# A nanobody on the strands and loops of an acyltransferase

The surface this nanobody covers is a patch of β-strands bordered by loops, where a leucine and a valine lie near several acidic side chains. It belongs to the dihydrolipoamide acyltransferase component of the branched-chain alpha-keto acid dehydrogenase complex from Pseudonocardia, and the sequence used may be just one domain of that protein.

Target sequence: MSTDIVMPQLGLTMETGILTGWLVQEGATVAQDDPVAEISTDKVEHELVAPADGVITILRPADDEAELPVGTVLARLN

Starting nanobody: QVQLVESGGGLVQAGGSLRLSCAASGITRPIAIMAWYRQDPGKQRALVARIYESGIAKYDDSVKGRFTISRDNAKNTVHLQMNSLKPEDTAVYYCNARLLGSRRDYWGQGTQVTVSS

Folding the sequences together gives this model.
């Protein structure tokens, strides 16, 4: 069973966010609620957590020049 | 055992510069985040700057344009170049690190920065 980790909507008017860093390595086994990445907007930095247990496949690198739309798939848990 | 050791603090006149350094030893996994915090008497430590393994850096608004954080992933070191120093920059500065997959941070002993007018 696969679960996507996506760019969340952190505020009512948020349309994009920046993936600033990964907190786990590719292929790591994580538990639900483990921190996996940090994202930022103009106003806030937010710690992104695993929505379920699984093995993470990272699909995007951190990049402070890439504004990613809400819903963009950042990683997958299997 | 992970240890962080700061250096480079001291006394400097307003308008001057200092370069803080921090070396991490006992590292068993890559370091996800390295950061500098400051502590004023009676207050909690406050973030000054952080830098991710990717090289992406974030700064407190009060230091943007004056301080630059950098890291050397091969040496597990982080630096804070502090330019245009002001008396309000006077504080104890602490190195902080978080390893990949870890839920806790590691801290150095702190280094005093004193900026005289």

Nothing here was tested in a lab: the structures and the effects on binding are all computed predictions. Each variant makes one or more swaps in the template, meaning the best design so far. Residues are numbered sequentially along each chain, not by an antibody scheme, and CDR1, CDR2 and CDR3 are the nanobody's binding loops.

## Contacts across the three binding loops

The first variant combines Ile33→His, Arg50→Asn and Arg103→Tyr. In the starting binder, Ile33 rests against target Leu23, while Arg50 and Arg103 form salt bridges with target Glu38 and Asp34, respectively. The set is predicted to impair binding severely, and no reliable bound arrangement emerges. A hydrophobic contact and two charge pairs change together, so the blame cannot be assigned.

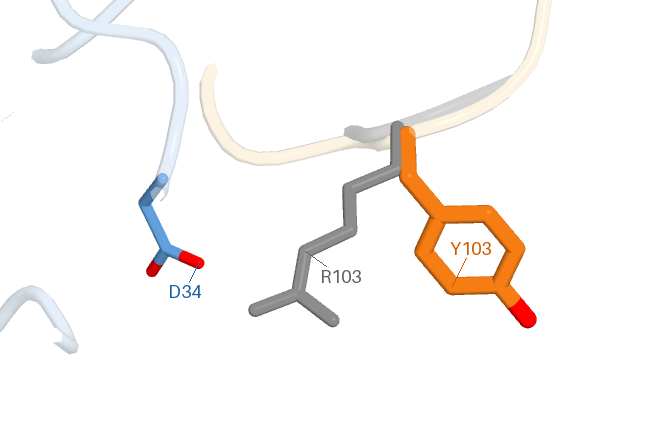
Arg103→Tyr near target Asp34, with the old side chain in gray, the new one in orange and the target in blue. The close-ups each come from a single predicted structure, whose polar contacts are dashed; only those that persist from model to model count as bonds in the text.

Ile33→Gln changes only the CDR1 contact with target Leu23. Predicted binding is greatly impaired, and the nanobody cannot be placed with confidence. A flexible, polar amide is probably a poor substitute for a compact, branched side chain beside leucine.

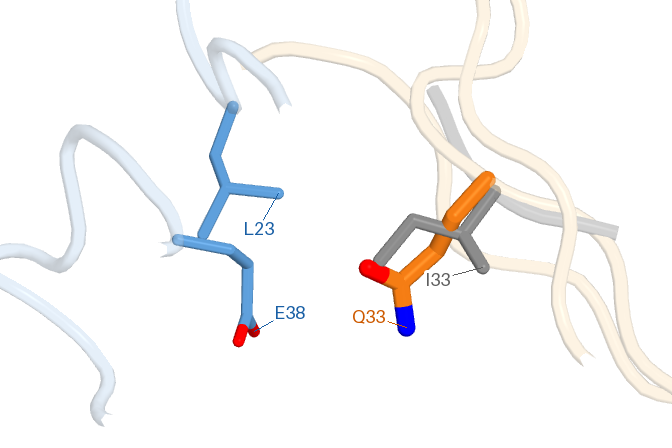
Ile33→Gln with target Leu23 and Glu38.

In CDR2, Ile56→Tyr replaces a side chain nestled against target Thr20 and the Ala62–Asp63–Asp64 loop. This swap is predicted to impair binding sharply. There is no dependable complex to inspect, but the ring may be too bulky for that space.

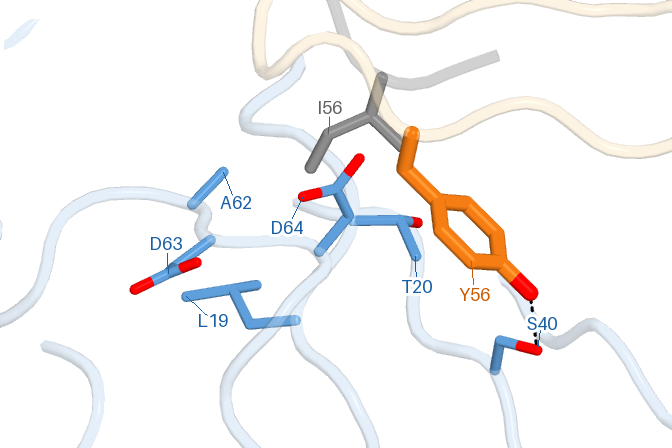
Ile56→Tyr among target Thr20, Ala62, Asp63 and Asp64.

Next come Tyr52→Arg, Gly101→Lys and Arg103→Gln. Tyr52 in CDR2 lies across target Thr20, Gly21 and Glu38 and hydrogen-bonds to the glutamate. In CDR3, Gly101 makes a backbone-to-backbone hydrogen bond with target Leu23, and Arg103 pairs with target Asp34. The prediction is heavily impaired binding, with no settled placement. Losing the ring's broad contact is one plausible cause among several.

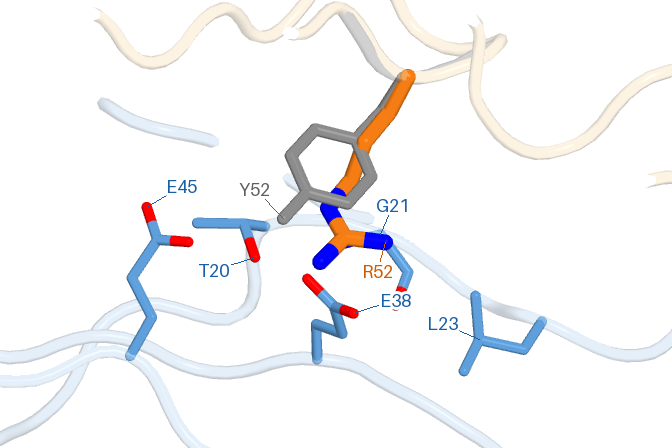
Tyr52→Arg, overlaid on the template's pose, near target Thr20, Gly21 and Glu38.

Pro30→Ile, Arg50→Leu and Arg98→Thr alter one residue per loop. The proline grazes target Gln25, and the arginines pair with target Glu38 and Glu47, respectively. Together the swaps are predicted to impair binding greatly. No convincing complex forms, perhaps because two target carboxylates lose their positive partners.

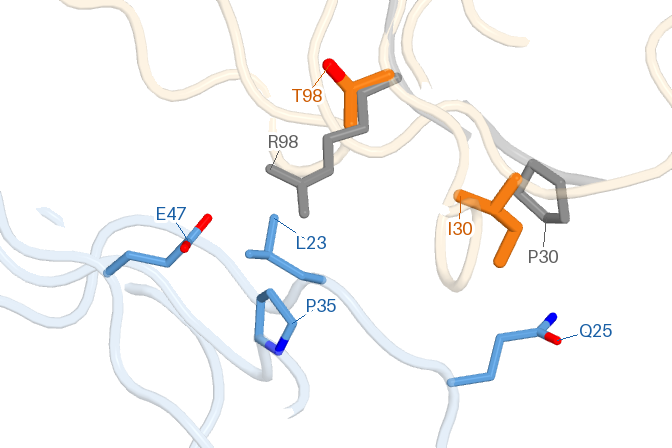
Arg98→Thr and Pro30→Ile, overlaid on the template's pose, with target Gln25 and Glu47.

## The target's glutamates and its Leu23–Gln25 stretch

Arg50→Lys changes the CDR2 residue that pairs with target Glu38. It is predicted to improve binding, and this variant becomes the template. Lys50 bridges both Glu38 and Glu45 on the target, suggesting that its compact charged tip fits well between them. Nearby, binder Tyr52 gains a hydrogen bond to target Thr20, while binder Lys58 eases away from target Glu45.

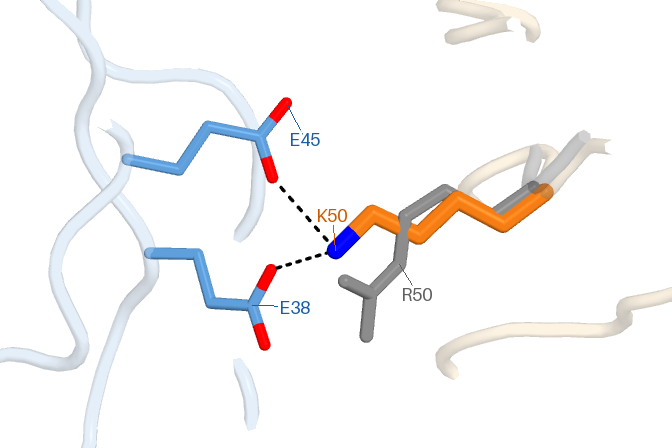
Arg50→Lys with target Glu38 and Glu45.

In CDR3, Leu100→Glu replaces a side chain lying along target Leu23, Val24 and Gln25. The swap is predicted to impair binding. Glutamate keeps those contacts and even hydrogen-bonds to the backbone of target Gln25, though binder Ile56 loses its packing with target Thr20. The cost of drawing a charge out of water onto a partly hydrophobic patch probably outweighs the new bond.

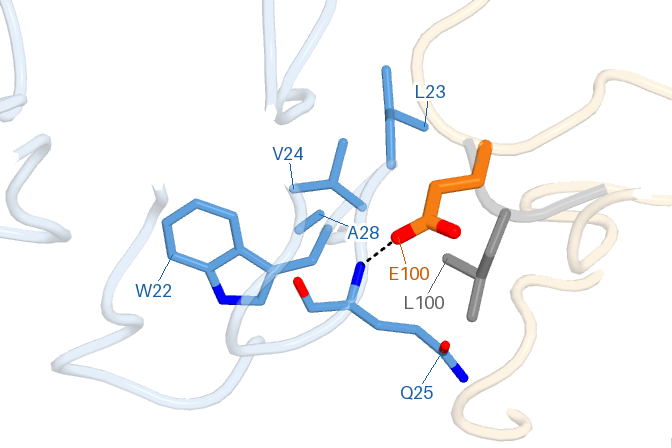
Leu100→Glu beside target Leu23, Val24 and Gln25.

Another variant joins Ala32→Ile, Lys58→Arg and Arg98→Asn. Ala32 sits against target Leu23, Lys58 brushes target Thr20, Ser40 and Glu45, and Arg98 pairs with target Glu47. Modelled binding is severely impaired, and the nanobody's position is uncertain. Crowding at binder position 32 or the missing salt bridge could be responsible.

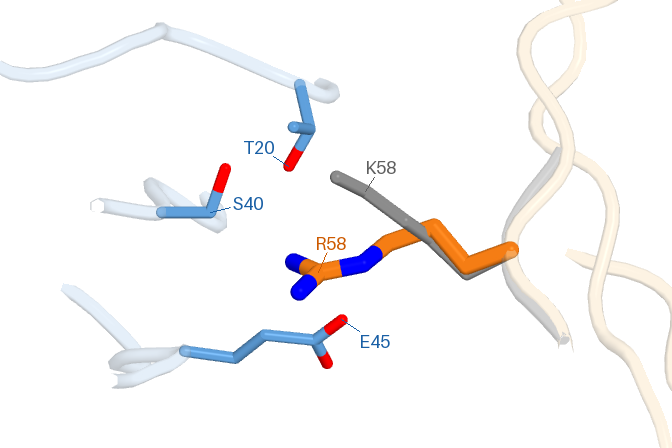
Lys58→Arg, overlaid on the template's pose, near target Thr20, Ser40 and Glu45.

Pro30→Ile returns alongside Tyr52→Leu and Leu99→Val. Pro30 skims target Gln25, Tyr52 hydrogen-bonds to target Thr20 and Glu38, and Leu99 has no lasting contact. These swaps are predicted to impair binding sharply, leaving no trustworthy complex. Leucine cannot make tyrosine's side-chain hydrogen bonds, a likely contributor that this variant does not isolate.

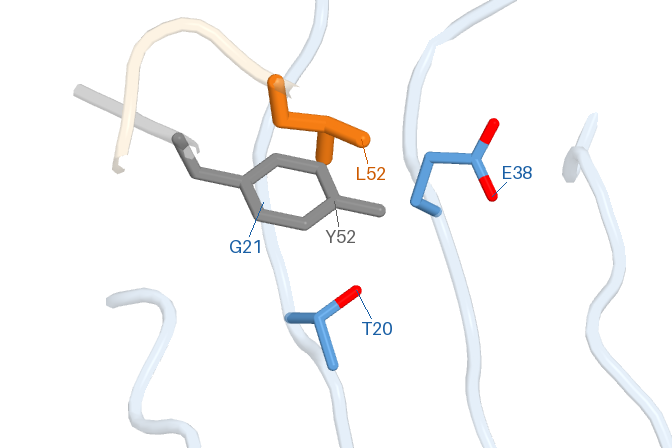
Tyr52→Leu with target Thr20, Gly21 and Glu38.

Ile33→Thr, Lys50→Arg and Leu100→Met change two residues that touch target Leu23, plus the lysine bridging target Glu38 and Glu45. Predicted binding is essentially unchanged, so the template stays. Met100 preserves leucine's contacts, while Thr33 and Arg50 only graze their partners. Binder Tyr52 loses its bond to target Thr20, and binder Arg103 gains one to the backbone of target Asp33. Gains and losses may cancel, and threonine's branched shape may mimic isoleucine better than glutamine does.

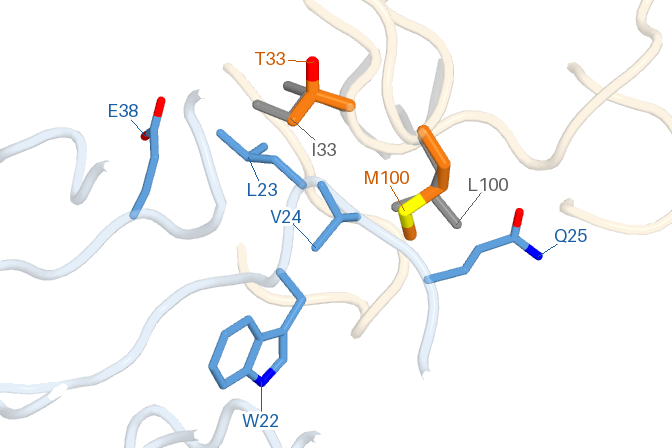
Leu100→Met and Ile33→Thr near target Leu23, Val24, Gln25 and Glu38.

## The faces of CDR2 and CDR3

Tyr52→Lys, on its own, replaces the ring covering target Thr20, Gly21 and Glu38. It is predicted to impair binding greatly. Yet lysine keeps the hydrogen bond to target Thr20 and adds salt bridges to target Glu38 and Glu45. Contact with target Gly21 disappears, and binder Lys64 ends up near the like charge of target Lys43. Extra charge pairs apparently cannot replace a flat ring over a glycine.

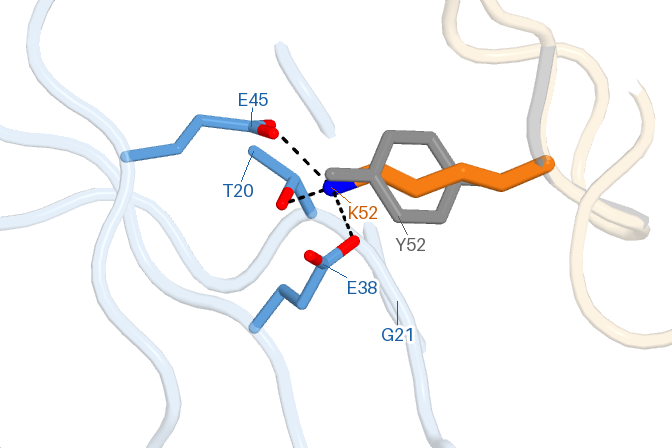
Tyr52→Lys with target Thr20, Gly21, Glu38 and Glu45.

Leu100→Phe, Arg103→Ser and Arg104→Glu all fall in CDR3. Leu100 lines the target's Leu23–Gln25 stretch, Arg103 pairs with target Asp34, and Arg104 has no stable partner. The combination is predicted to improve binding and is carried forward as the template. Phe100 touches the same three residues, while Ser103 and Glu104 make no persistent contact. The larger ring may cover the patch more fully, but no single swap can take the credit.

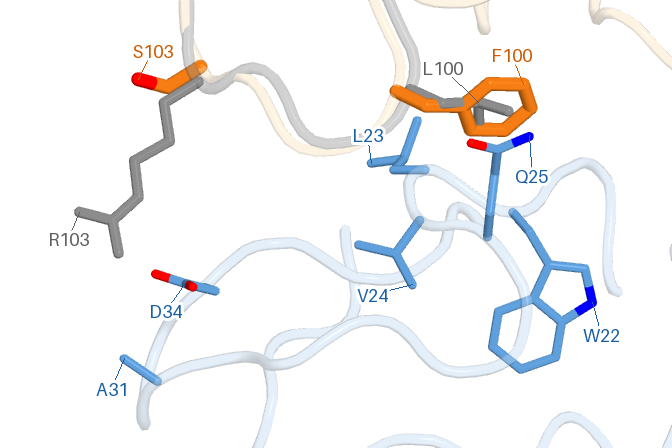
Leu100→Phe and Arg103→Ser with target Leu23, Val24, Gln25 and Asp34.

The next swaps are Pro30→Thr, Tyr52→Gln and Phe100→Tyr. Pro30 now rests on target Gln25, Tyr52 covers target Thr20, Gly21 and Glu38, and Phe100 lines target Leu23–Gln25. Binding is predicted to be severely impaired. Tyr100 keeps its position's contacts and binder Lys58 gains a salt bridge to target Glu45, but Thr30 loosens and Gln52 retains only a hydrogen bond to target Glu38. The missing ring at binder position 52 is again a reasonable suspect.

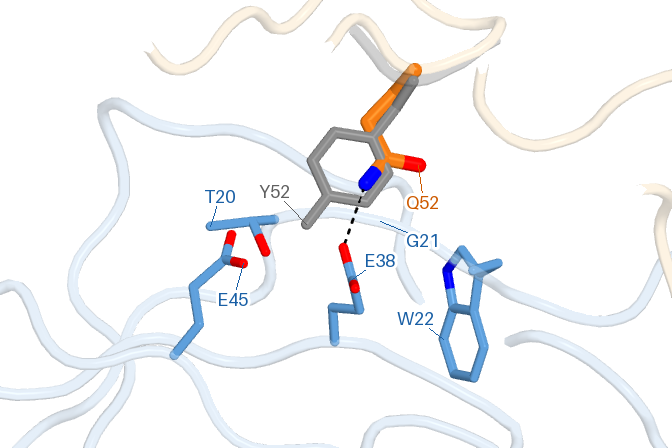
Tyr52→Gln near target Thr20, Gly21 and Glu38.

Ile56→Asp, Lys58→Arg and Gly101→Ser affect, in turn, the packing against target Thr20 and Ala62–Asp64, a light contact around target Ser40, and the backbone bond to target Leu23. This variant is predicted to impair binding. Ser101 keeps the backbone bond, and Arg58 engages target Thr20 and Ser40 while forming salt bridges to target Glu45 and Asp64. Asp56 touches only target Asp64, hydrogen-bonding to its backbone. Reduced packing and an acid beside an acidic loop may outweigh the added polar contacts.

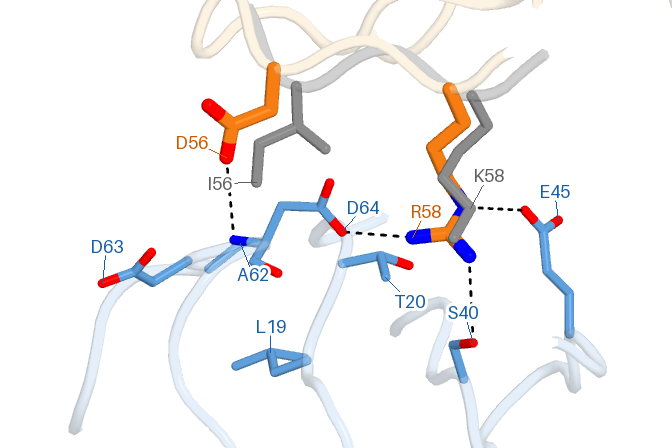
Ile56→Asp and Lys58→Arg among target Thr20, Ser40, Glu45 and Asp64.

Ile33→Lys, Tyr52→Ser and Ile56→Tyr replace the side chains resting on target Leu23, the Thr20–Gly21 strand and the Ala62–Asp64 loop. The computed effect is a large impairment of binding. Lys33 pairs with target Glu38, Ser52 hardly reaches the strand, and Tyr56 lies against target Thr20 alone. Binder Ala32 and Lys58 gain contacts with target Leu23 and Glu45, while binder Pro30 loses its packing on target Gln25. Trading fitted surfaces for salt bridges seems a poor exchange here.

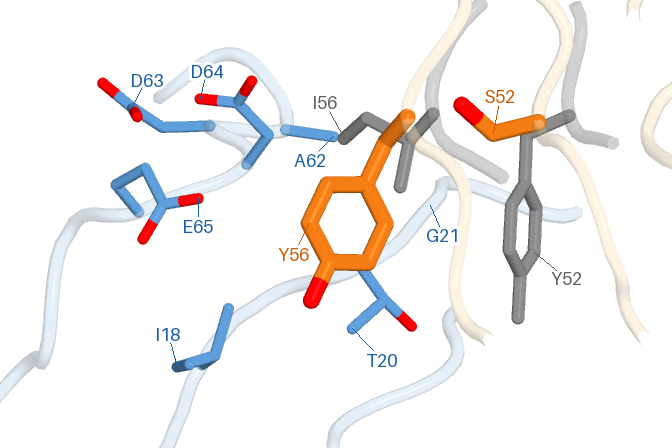
Ile56→Tyr and Tyr52→Ser with target Thr20, Gly21 and Ala62–Asp64.

## CDR1 and the charged contacts

Ala32→Asp changes a CDR1 residue that, in this template, just brushes target Trp22. The swap is predicted to impair binding heavily, and no reliable placement is found. A carboxylate is probably unwelcome so near the target's hydrophobic Trp22 and Leu23.

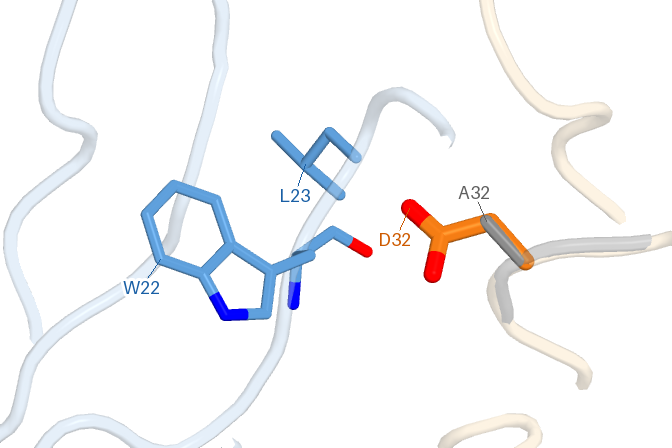
Ala32→Asp, overlaid on the template's pose, beside target Trp22 and Leu23.

Lys50→His, Lys58→Gln and Arg98→Lys alter the bridge to target Glu38 and Glu45, the light contact around target Ser40, and the pairing with target Glu47. Predicted binding is sharply impaired. The nanobody docks differently, with Lys98 against target Thr57 and neither His50 nor Gln58 holding a contact. The original salt bridges may therefore help set its orientation.

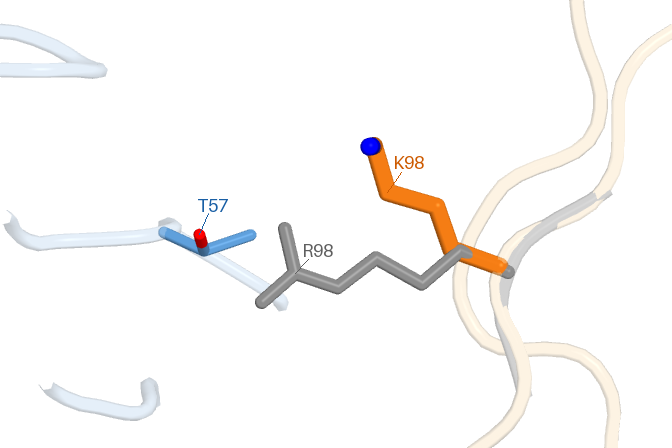
Arg98→Lys near target Thr57, with the template overlaid on the variant's pose.

Pro30→Ser replaces the CDR1 proline resting on target Gln25. It is predicted to leave binding about the same, and the template is kept. Serine only skims that glutamine, but binder Ala32 settles against target Leu23, which may compensate.

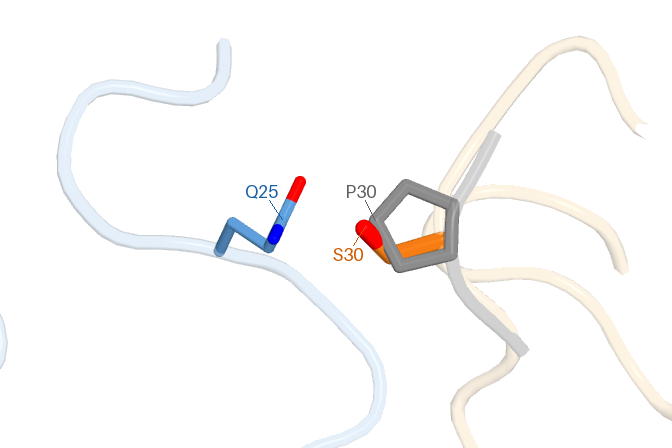
Pro30→Ser beside target Gln25.

## The interface as a whole

The best design carries Arg50→Lys, Leu100→Phe, Arg103→Ser and Arg104→Glu. Together they are predicted to improve binding greatly over the start, with a confidently modelled interface.

Final nanobody: QVQLVESGGGLVQAGGSLRLSCAASGITRPIAIMAWYRQDPGKQRALVAKIYESGIAKYDDSVKGRFTISRDNAKNTVHLQMNSLKPEDTAVYYCNARLFGSSEDYWGQGTQVTVSS

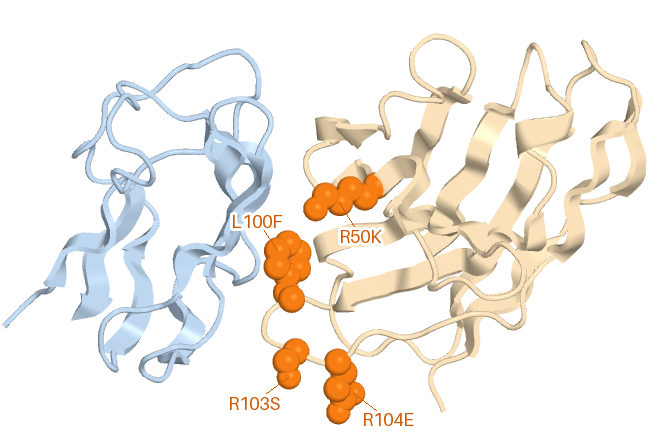
The final complex, with the target in pale blue, the binder in pale orange and side chains that differ from the start as orange spheres.

The predictions favor a binder that combines close packing with well-placed positive charges. In CDR2, that means tyrosine at 52 over target Thr20, Gly21 and Glu38, isoleucine at 56 against target Ala62–Asp64, and lysine at 50 between target Glu38 and Glu45. Binder Arg98, paired with target Glu47, also looks worth keeping, although it is never changed alone.

Along target Leu23–Gln25, they favor a branched residue such as isoleucine at binder position 33, a hydrophobic one such as phenylalanine at 100, and a small alanine at 32, with Gly101 supplying a backbone hydrogen bond. Binder position 30 tolerates serine, and the salt bridge from 103 appears dispensable.

The changes to avoid, by these predictions, are acids at binder positions 32 and 100, glutamine at 33, a bulky ring at 56, and giving up Tyr52, even in return for extra salt bridges.